Editing a minibinder against a YtzH-like protein

An arginine stood out on the surface of the target, a YtzH-like protein from Bacillaceae, offering a positive charge at a site otherwise rich in acidic side chains. A 63-residue minibinder was modelled against this site and edited one residue at a time. The structures and changes in binding described here were all computed, not measured.

Target sequence: MPLDYQNQVTLLKDLLSEHQTECCGTAAECEQIERLIKSLMVNANVNDHVKNVLMNIYDYSQSSKNASELNSHISSQQENLTHWIQEIDSFS

Starting binder: MSRRERRLIRQLERIAIIIAQLISELRNSESEDEFEREYIRQILRWLIQDYKDFVREIRELEQ

The predicted pose of the binder on its target:
């Protein structure tokens, strides 16, 4: 499944990069992040380190979606978003 | 067009491209591995739901 793994990772990175850069997002984007992570977690080509990073991103998405101020929560996570994007890039 | 609307349109375009690629893969595959085909179908189902969610958000912005 190399093609759909790359497409899913690219889509995830694009979503996270937009959150990191713009410090704003939507609940639908958070739900897409969660679905992408569910798909990647069952992919045999994803190693355990990447899966650990994905779990952190999943928690971020849940927290953002449930936050009283979604964009404020995204802004508070900007450093983490940068780190997670770098981690994903190193395994791509 | 607002920043939020432009962003949602970019997301729709990305999702549509991936959906088209996965549909093409299912149509052209000669693989007998039903597990692999079902995995692609599951990804496709999730992407279609994402597409629907973003379309709904655009409609809400246009009201």

The binder laid two helices against the target. On the first, Arg7, Arg10 and Arg14 faced an acidic patch formed by the target's Asp14, Glu18, Glu22 and Glu29. On the second, Trp46, Gln49, Asp50 and Asp53 gathered around that target arginine, Arg35.

The first candidate changed binder Phe54 to Tyr. The phenylalanine had rested against the target's Ala28, Glu29 and Gln32. The edit produced far tighter predicted binding, and this candidate became the current lead. Tyrosine stayed against Ala28 and Glu29 and formed a hydrogen bond to Gln32. Its hydroxyl probably suited this partly polar surface, though contacts also changed elsewhere.

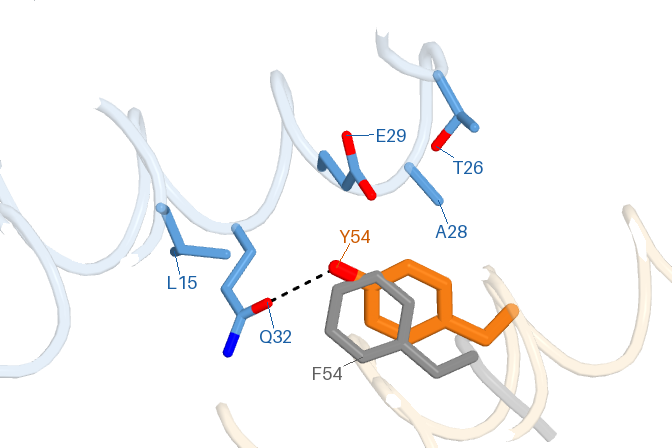
Binder Phe54 (gray) to Tyr (orange), with target residues including Ala28, Glu29 and Gln32 in blue. Here and below, any dashes link polar atoms that lie close in one sampled model; some don't hold up in repeat predictions, and the text doesn't count them.

Next came binder Glu25 to Ile, where the glutamate had touched the target's Pro2. The calculations suggested essentially unchanged binding, so the lead stayed. Isoleucine only grazed target Leu3, apparently finding too little surface there to reward a hydrophobic side chain.

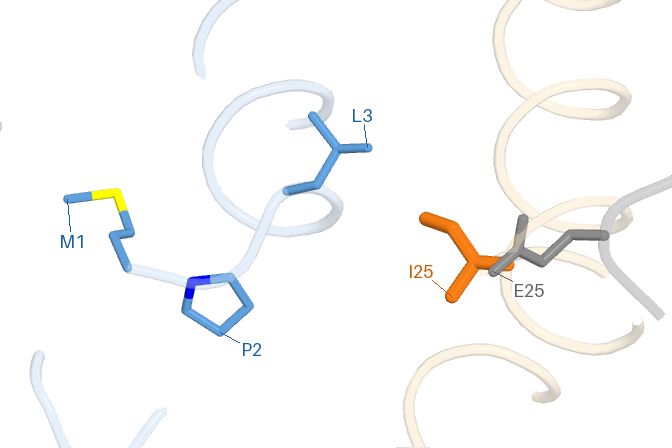
Binder Glu25 to Ile, beside target Met1, Pro2 and Leu3.

Binder Tyr54 to Leu replaced the ring that lay against target Ala28 and Glu29 and hydrogen-bonded to Gln32. In this variant, the binder's modelled hold was far weaker. Leucine made no lasting contact, the binder shifted, and its Arg7 lost the target's Glu22 and Cys24. Since both phenylalanine and tyrosine had reached the target, the position seemed to need the length and flat face of a ring.

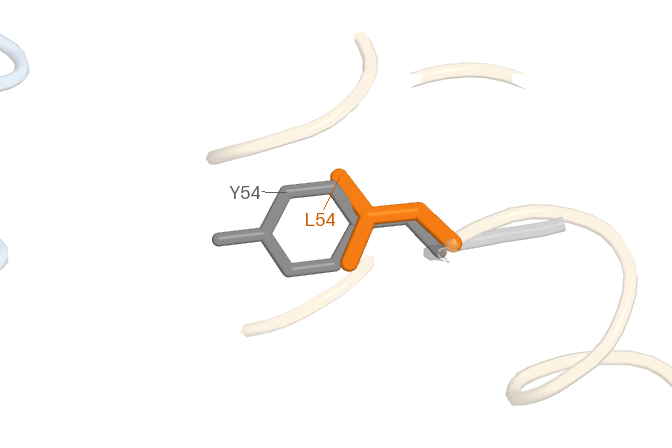
Binder Tyr54 to Leu, with the earlier binder laid onto the new pose and no target residue near enough to draw.

Binder Asp50 to Phe altered a residue that touched target Gln32 and formed a salt bridge with Arg35. With the current lead as the baseline, the edit sharply lowered predicted affinity. The binder could no longer be placed reliably on the target. A likely cause was the exchange of a compact charge partner for a bulky, nonpolar ring in polar surroundings.

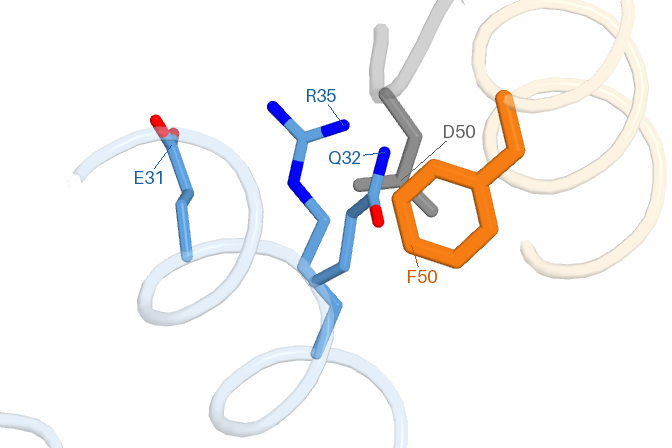
Binder Asp50 to Phe, with target Glu31, Gln32 and Arg35.

Another candidate changed binder Ile58 to Leu, at a second-helix position with no consistent target contact. The edit left computed binding about as it was, and it was not kept. Leucine did not engage the target either, as seemed reasonable for a swap of similar side chains away from the interface.

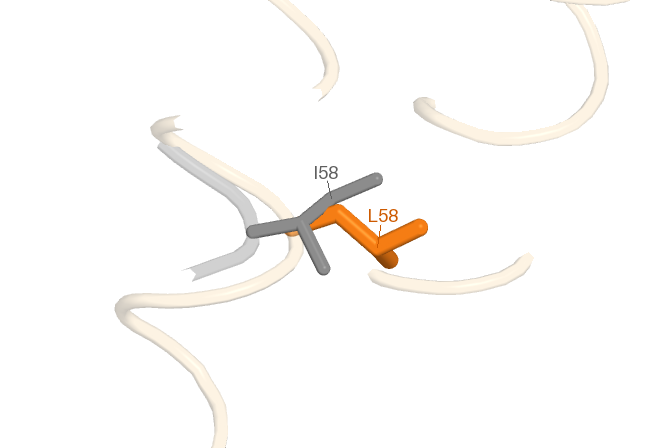
Binder Ile58 to Leu, with no target residue near enough to draw.

Binder Asp50 to Arg reversed the charge of the residue that sat against target Gln32 and paired with Arg35. This variant's predicted binding was far weaker than the current lead's. No trustworthy arrangement of the complex emerged, but a long, positive side chain would plausibly crowd and repel Arg35. Together with the phenylalanine result, this pointed to a need for a small acid here.

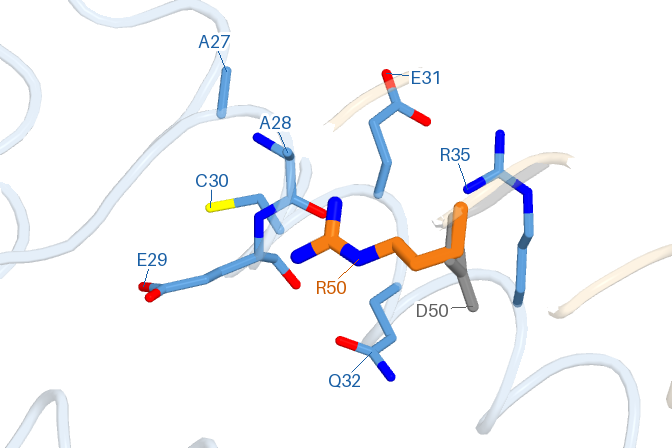
Binder Asp50 to Arg, laid onto the earlier design's pose, with target residues including Glu31, Gln32 and Arg35.

On the first helix, binder Leu8 to Met replaced a side chain that leaned on target Thr26. The result was weaker predicted binding. Methionine found no stable contact, and binder Gln11 lost its hydrogen bonds to target Glu18 and Glu29. The more flexible side chain may have supported this part of the interface less well than branched leucine.

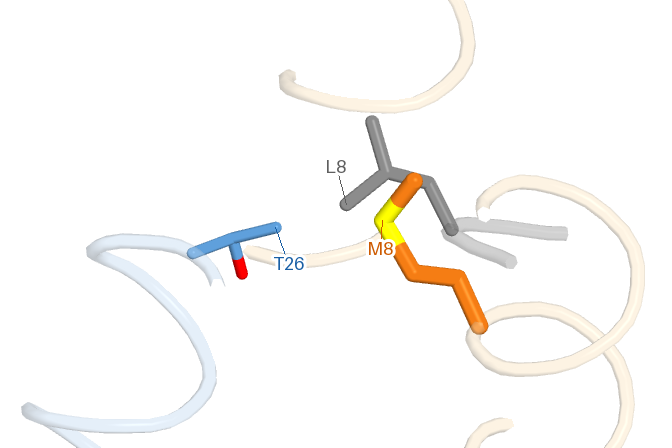
Binder Leu8 to Met, near target Thr26.

Binder Asp53 to Tyr changed another salt-bridge partner of target Arg35, one that also touched Ala28. The binder's computed grip was much weaker in this variant. Tyrosine still met Ala28, but the salt bridge was gone and the binder moved, separating its Arg7 from target Glu22 and Cys24. Both lost charge and added bulk could have contributed.

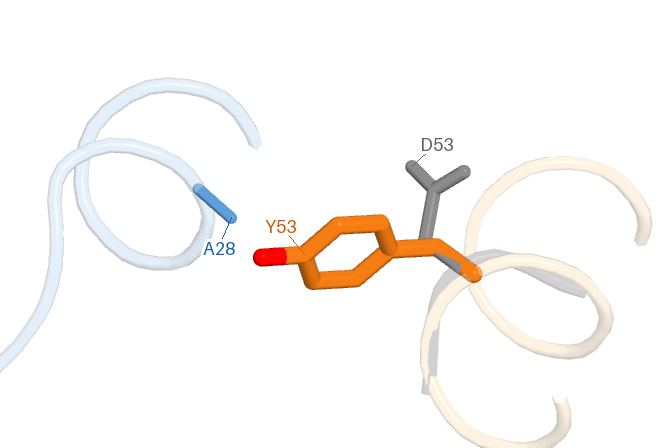
Binder Asp53 to Tyr near target Ala28, with the earlier binder laid onto the new pose.

Binder Glu57 to Ser shortened a residue that hydrogen-bonded to target Thr26 and to the backbone of Ala27 and Ala28. Relative to the current lead, predicted affinity fell steeply. Serine kept none of these contacts. A carboxylate is a good acceptor for exposed backbone NH groups where a helix begins, and serine probably lacked both the reach and the charge for that role.

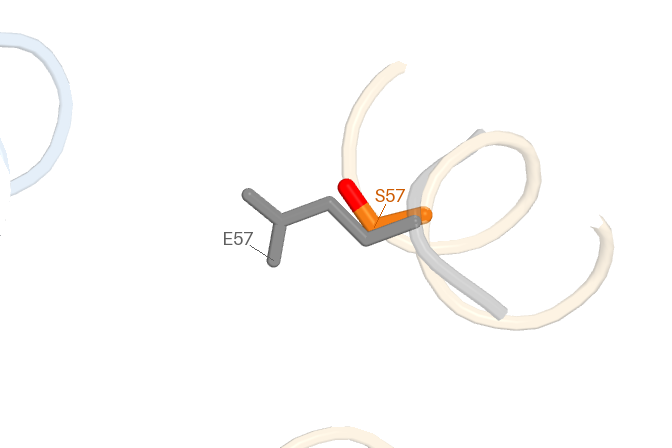
Binder Glu57 to Ser, with the earlier binder laid onto the new pose and no target residue near enough to draw.

Binder Arg7 to Val replaced a residue that formed salt bridges with target Glu22 and Glu29 and a hydrogen bond to the backbone of Cys24. The edit greatly weakened modelled binding. Valine merely touched target Glu18, and the binder changed position. Its Arg3 and Arg4 picked up salt bridges, but these apparently could not replace a long, positive side chain reaching into the acidic patch from position 7.

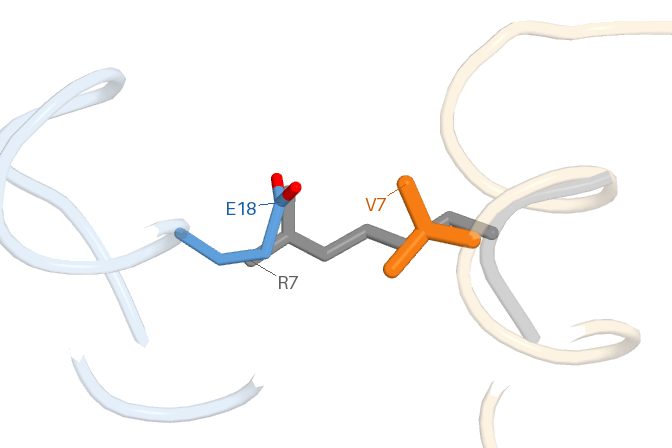
Binder Arg7 to Val near target Glu18, with the earlier binder laid onto the new pose.

Binder Asp53 to Glu lengthened the acid that touched target Ala28 and paired with Arg35. Predicted binding for this variant was weaker than for the current lead. The salt bridge survived, but the extra methylene brought the side chain against target Glu31. Repulsion between the acids was a likely cost, while the retained bridge may explain why glutamate did less harm than tyrosine.

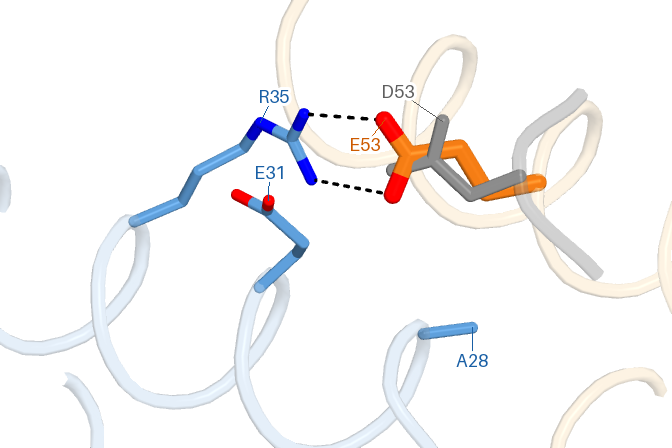
Binder Asp53 to Glu, with target Ala28, Glu31 and Arg35.

Binder Leu47 to Phe enlarged a hydrophobic residue in contact with target Leu3. What this produced was roughly unaltered predicted binding, and leucine was retained. The ring met target Gln8 and Leu36 as the binder shifted, and binder Arg7 traded target Glu22 and Cys24 for Glu18. The gains and losses may have cancelled.

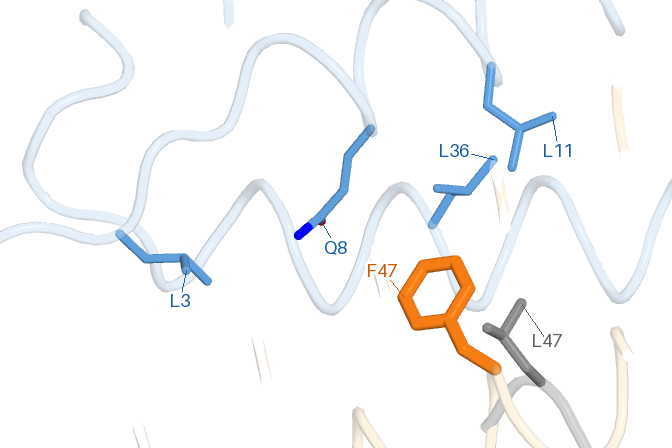
Binder Leu47 to Phe, with target Leu3, Gln8, Leu11 and Leu36.

Binder Gln11 to His changed a residue that hydrogen-bonded to target Glu18 and Glu29. The calculations suggested better binding, and this candidate became the current lead, carrying His11 along with Tyr54. Histidine lay against Glu29 and kept that hydrogen bond, while Glu18 gained salt bridges to binder Arg7 and Arg10. The benefit may have been indirect, with the ring satisfying one glutamate and freeing the other for the arginines.

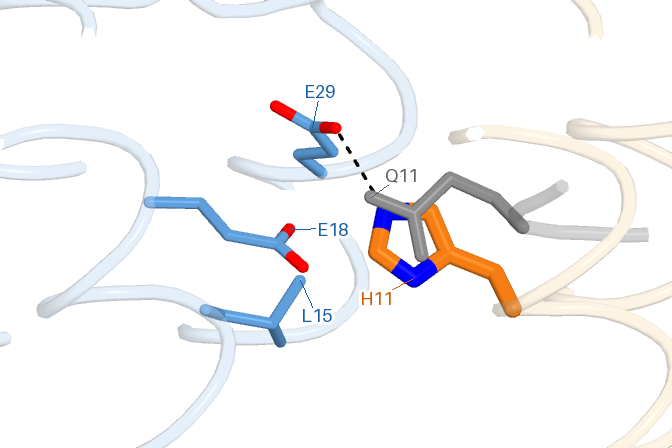
Binder Gln11 to His, with target Leu15, Glu18 and Glu29.

Binder Ser2 to Thr edited a loop residue that had no regular contact with the target. The binder's predicted hold was about the same, and the edit was set aside. Threonine also stayed clear of the target, so its extra methyl group presumably had nothing to act on.

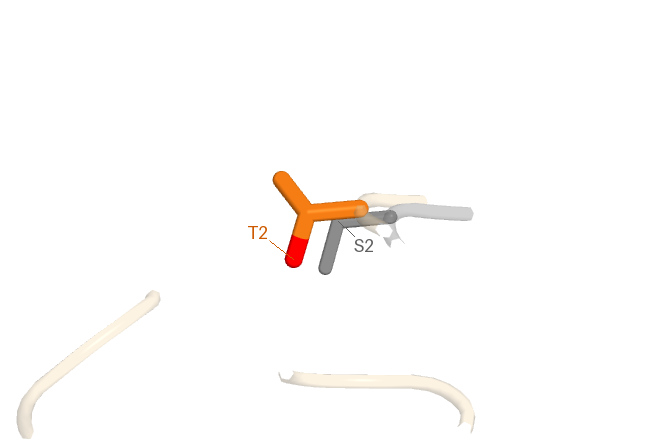
Binder Ser2 to Thr, with no target residue near enough to draw.

Binder Leu8 to Arg replaced a leucine that, in the current lead, only brushed target Thr26 and Glu29. Against that baseline, the edit lowered computed affinity by a large margin. The new arginine formed salt bridges with target Glu18 and Glu29, but binder Arg7 lost its bonds to Glu29 and the Cys24 backbone, and binder Arg10 lost Glu18. The added charge seemed to compete for partners that its neighbours already served.

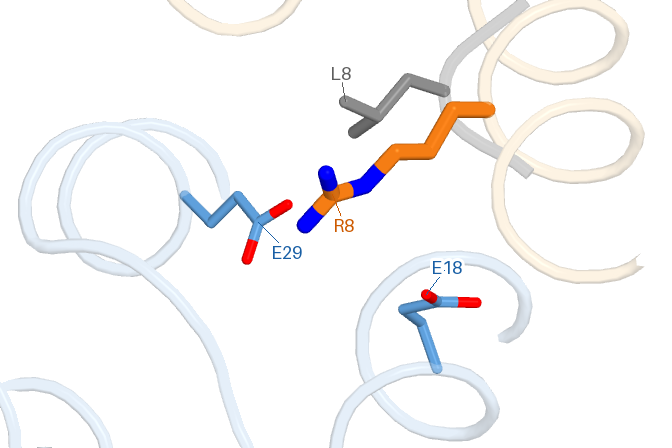
Binder Leu8 to Arg near target Glu18 and Glu29, with the earlier binder laid onto the new pose.

Binder Glu25 to Asp shortened an acid that had no persistent target contact in the current lead. The edit left predicted binding much as it was, and the lead stayed. Aspartate barely reached target Leu3, like isoleucine before it, suggesting that this position contributed little.

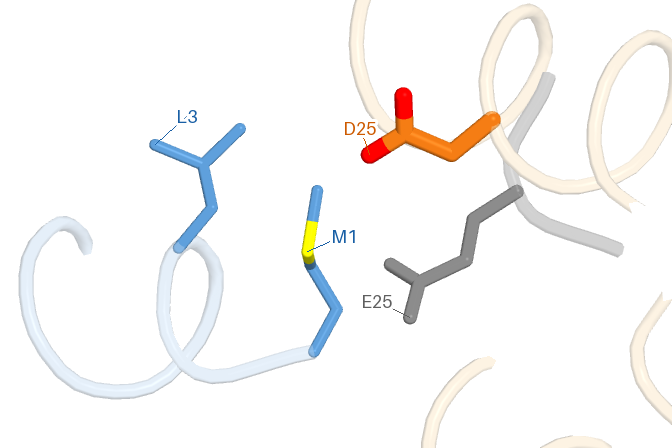
Binder Glu25 to Asp, beside target Met1 and Leu3.

The best design overall combined Phe54 to Tyr with Gln11 to His. It was predicted to bind far better than the starting binder, and its interface was modelled with confidence.

Final binder: MSRRERRLIRHLERIAIIIAQLISELRNSESEDEFEREYIRQILRWLIQDYKDYVREIRELEQ

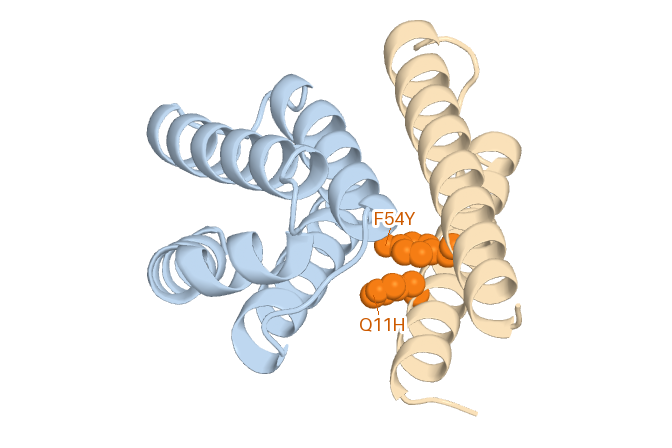
The final complex, with the target in pale blue, the binder in pale orange, and binder His11 and Tyr54 as orange spheres.

Taken together, the predictions favored a binder with well-placed positive charge on its first helix and acids of the proper length on its second. Arg7 reached into the target's acidic patch, with Arg10 and Arg14 alongside, and histidine did better than glutamine at position 11. On the second helix, the preferred residues were aspartates at 50 and 53 for target Arg35, tyrosine at 54 for target Gln32, and glutamate at 57 for target Thr26 and the nearby backbone. Binder Ile18, Tyr39 and Trp46 supplied further packing, although they, like Arg10 and Arg14, were never varied.

The predictions went against bulky or positive replacements for the acids around target Arg35, a longer acid near target Glu31, and shorter side chains at binder positions 7, 54 and 57. They also favored keeping leucine at binder position 8, where methionine lost contact and arginine made new salt bridges at the apparent expense of existing ones.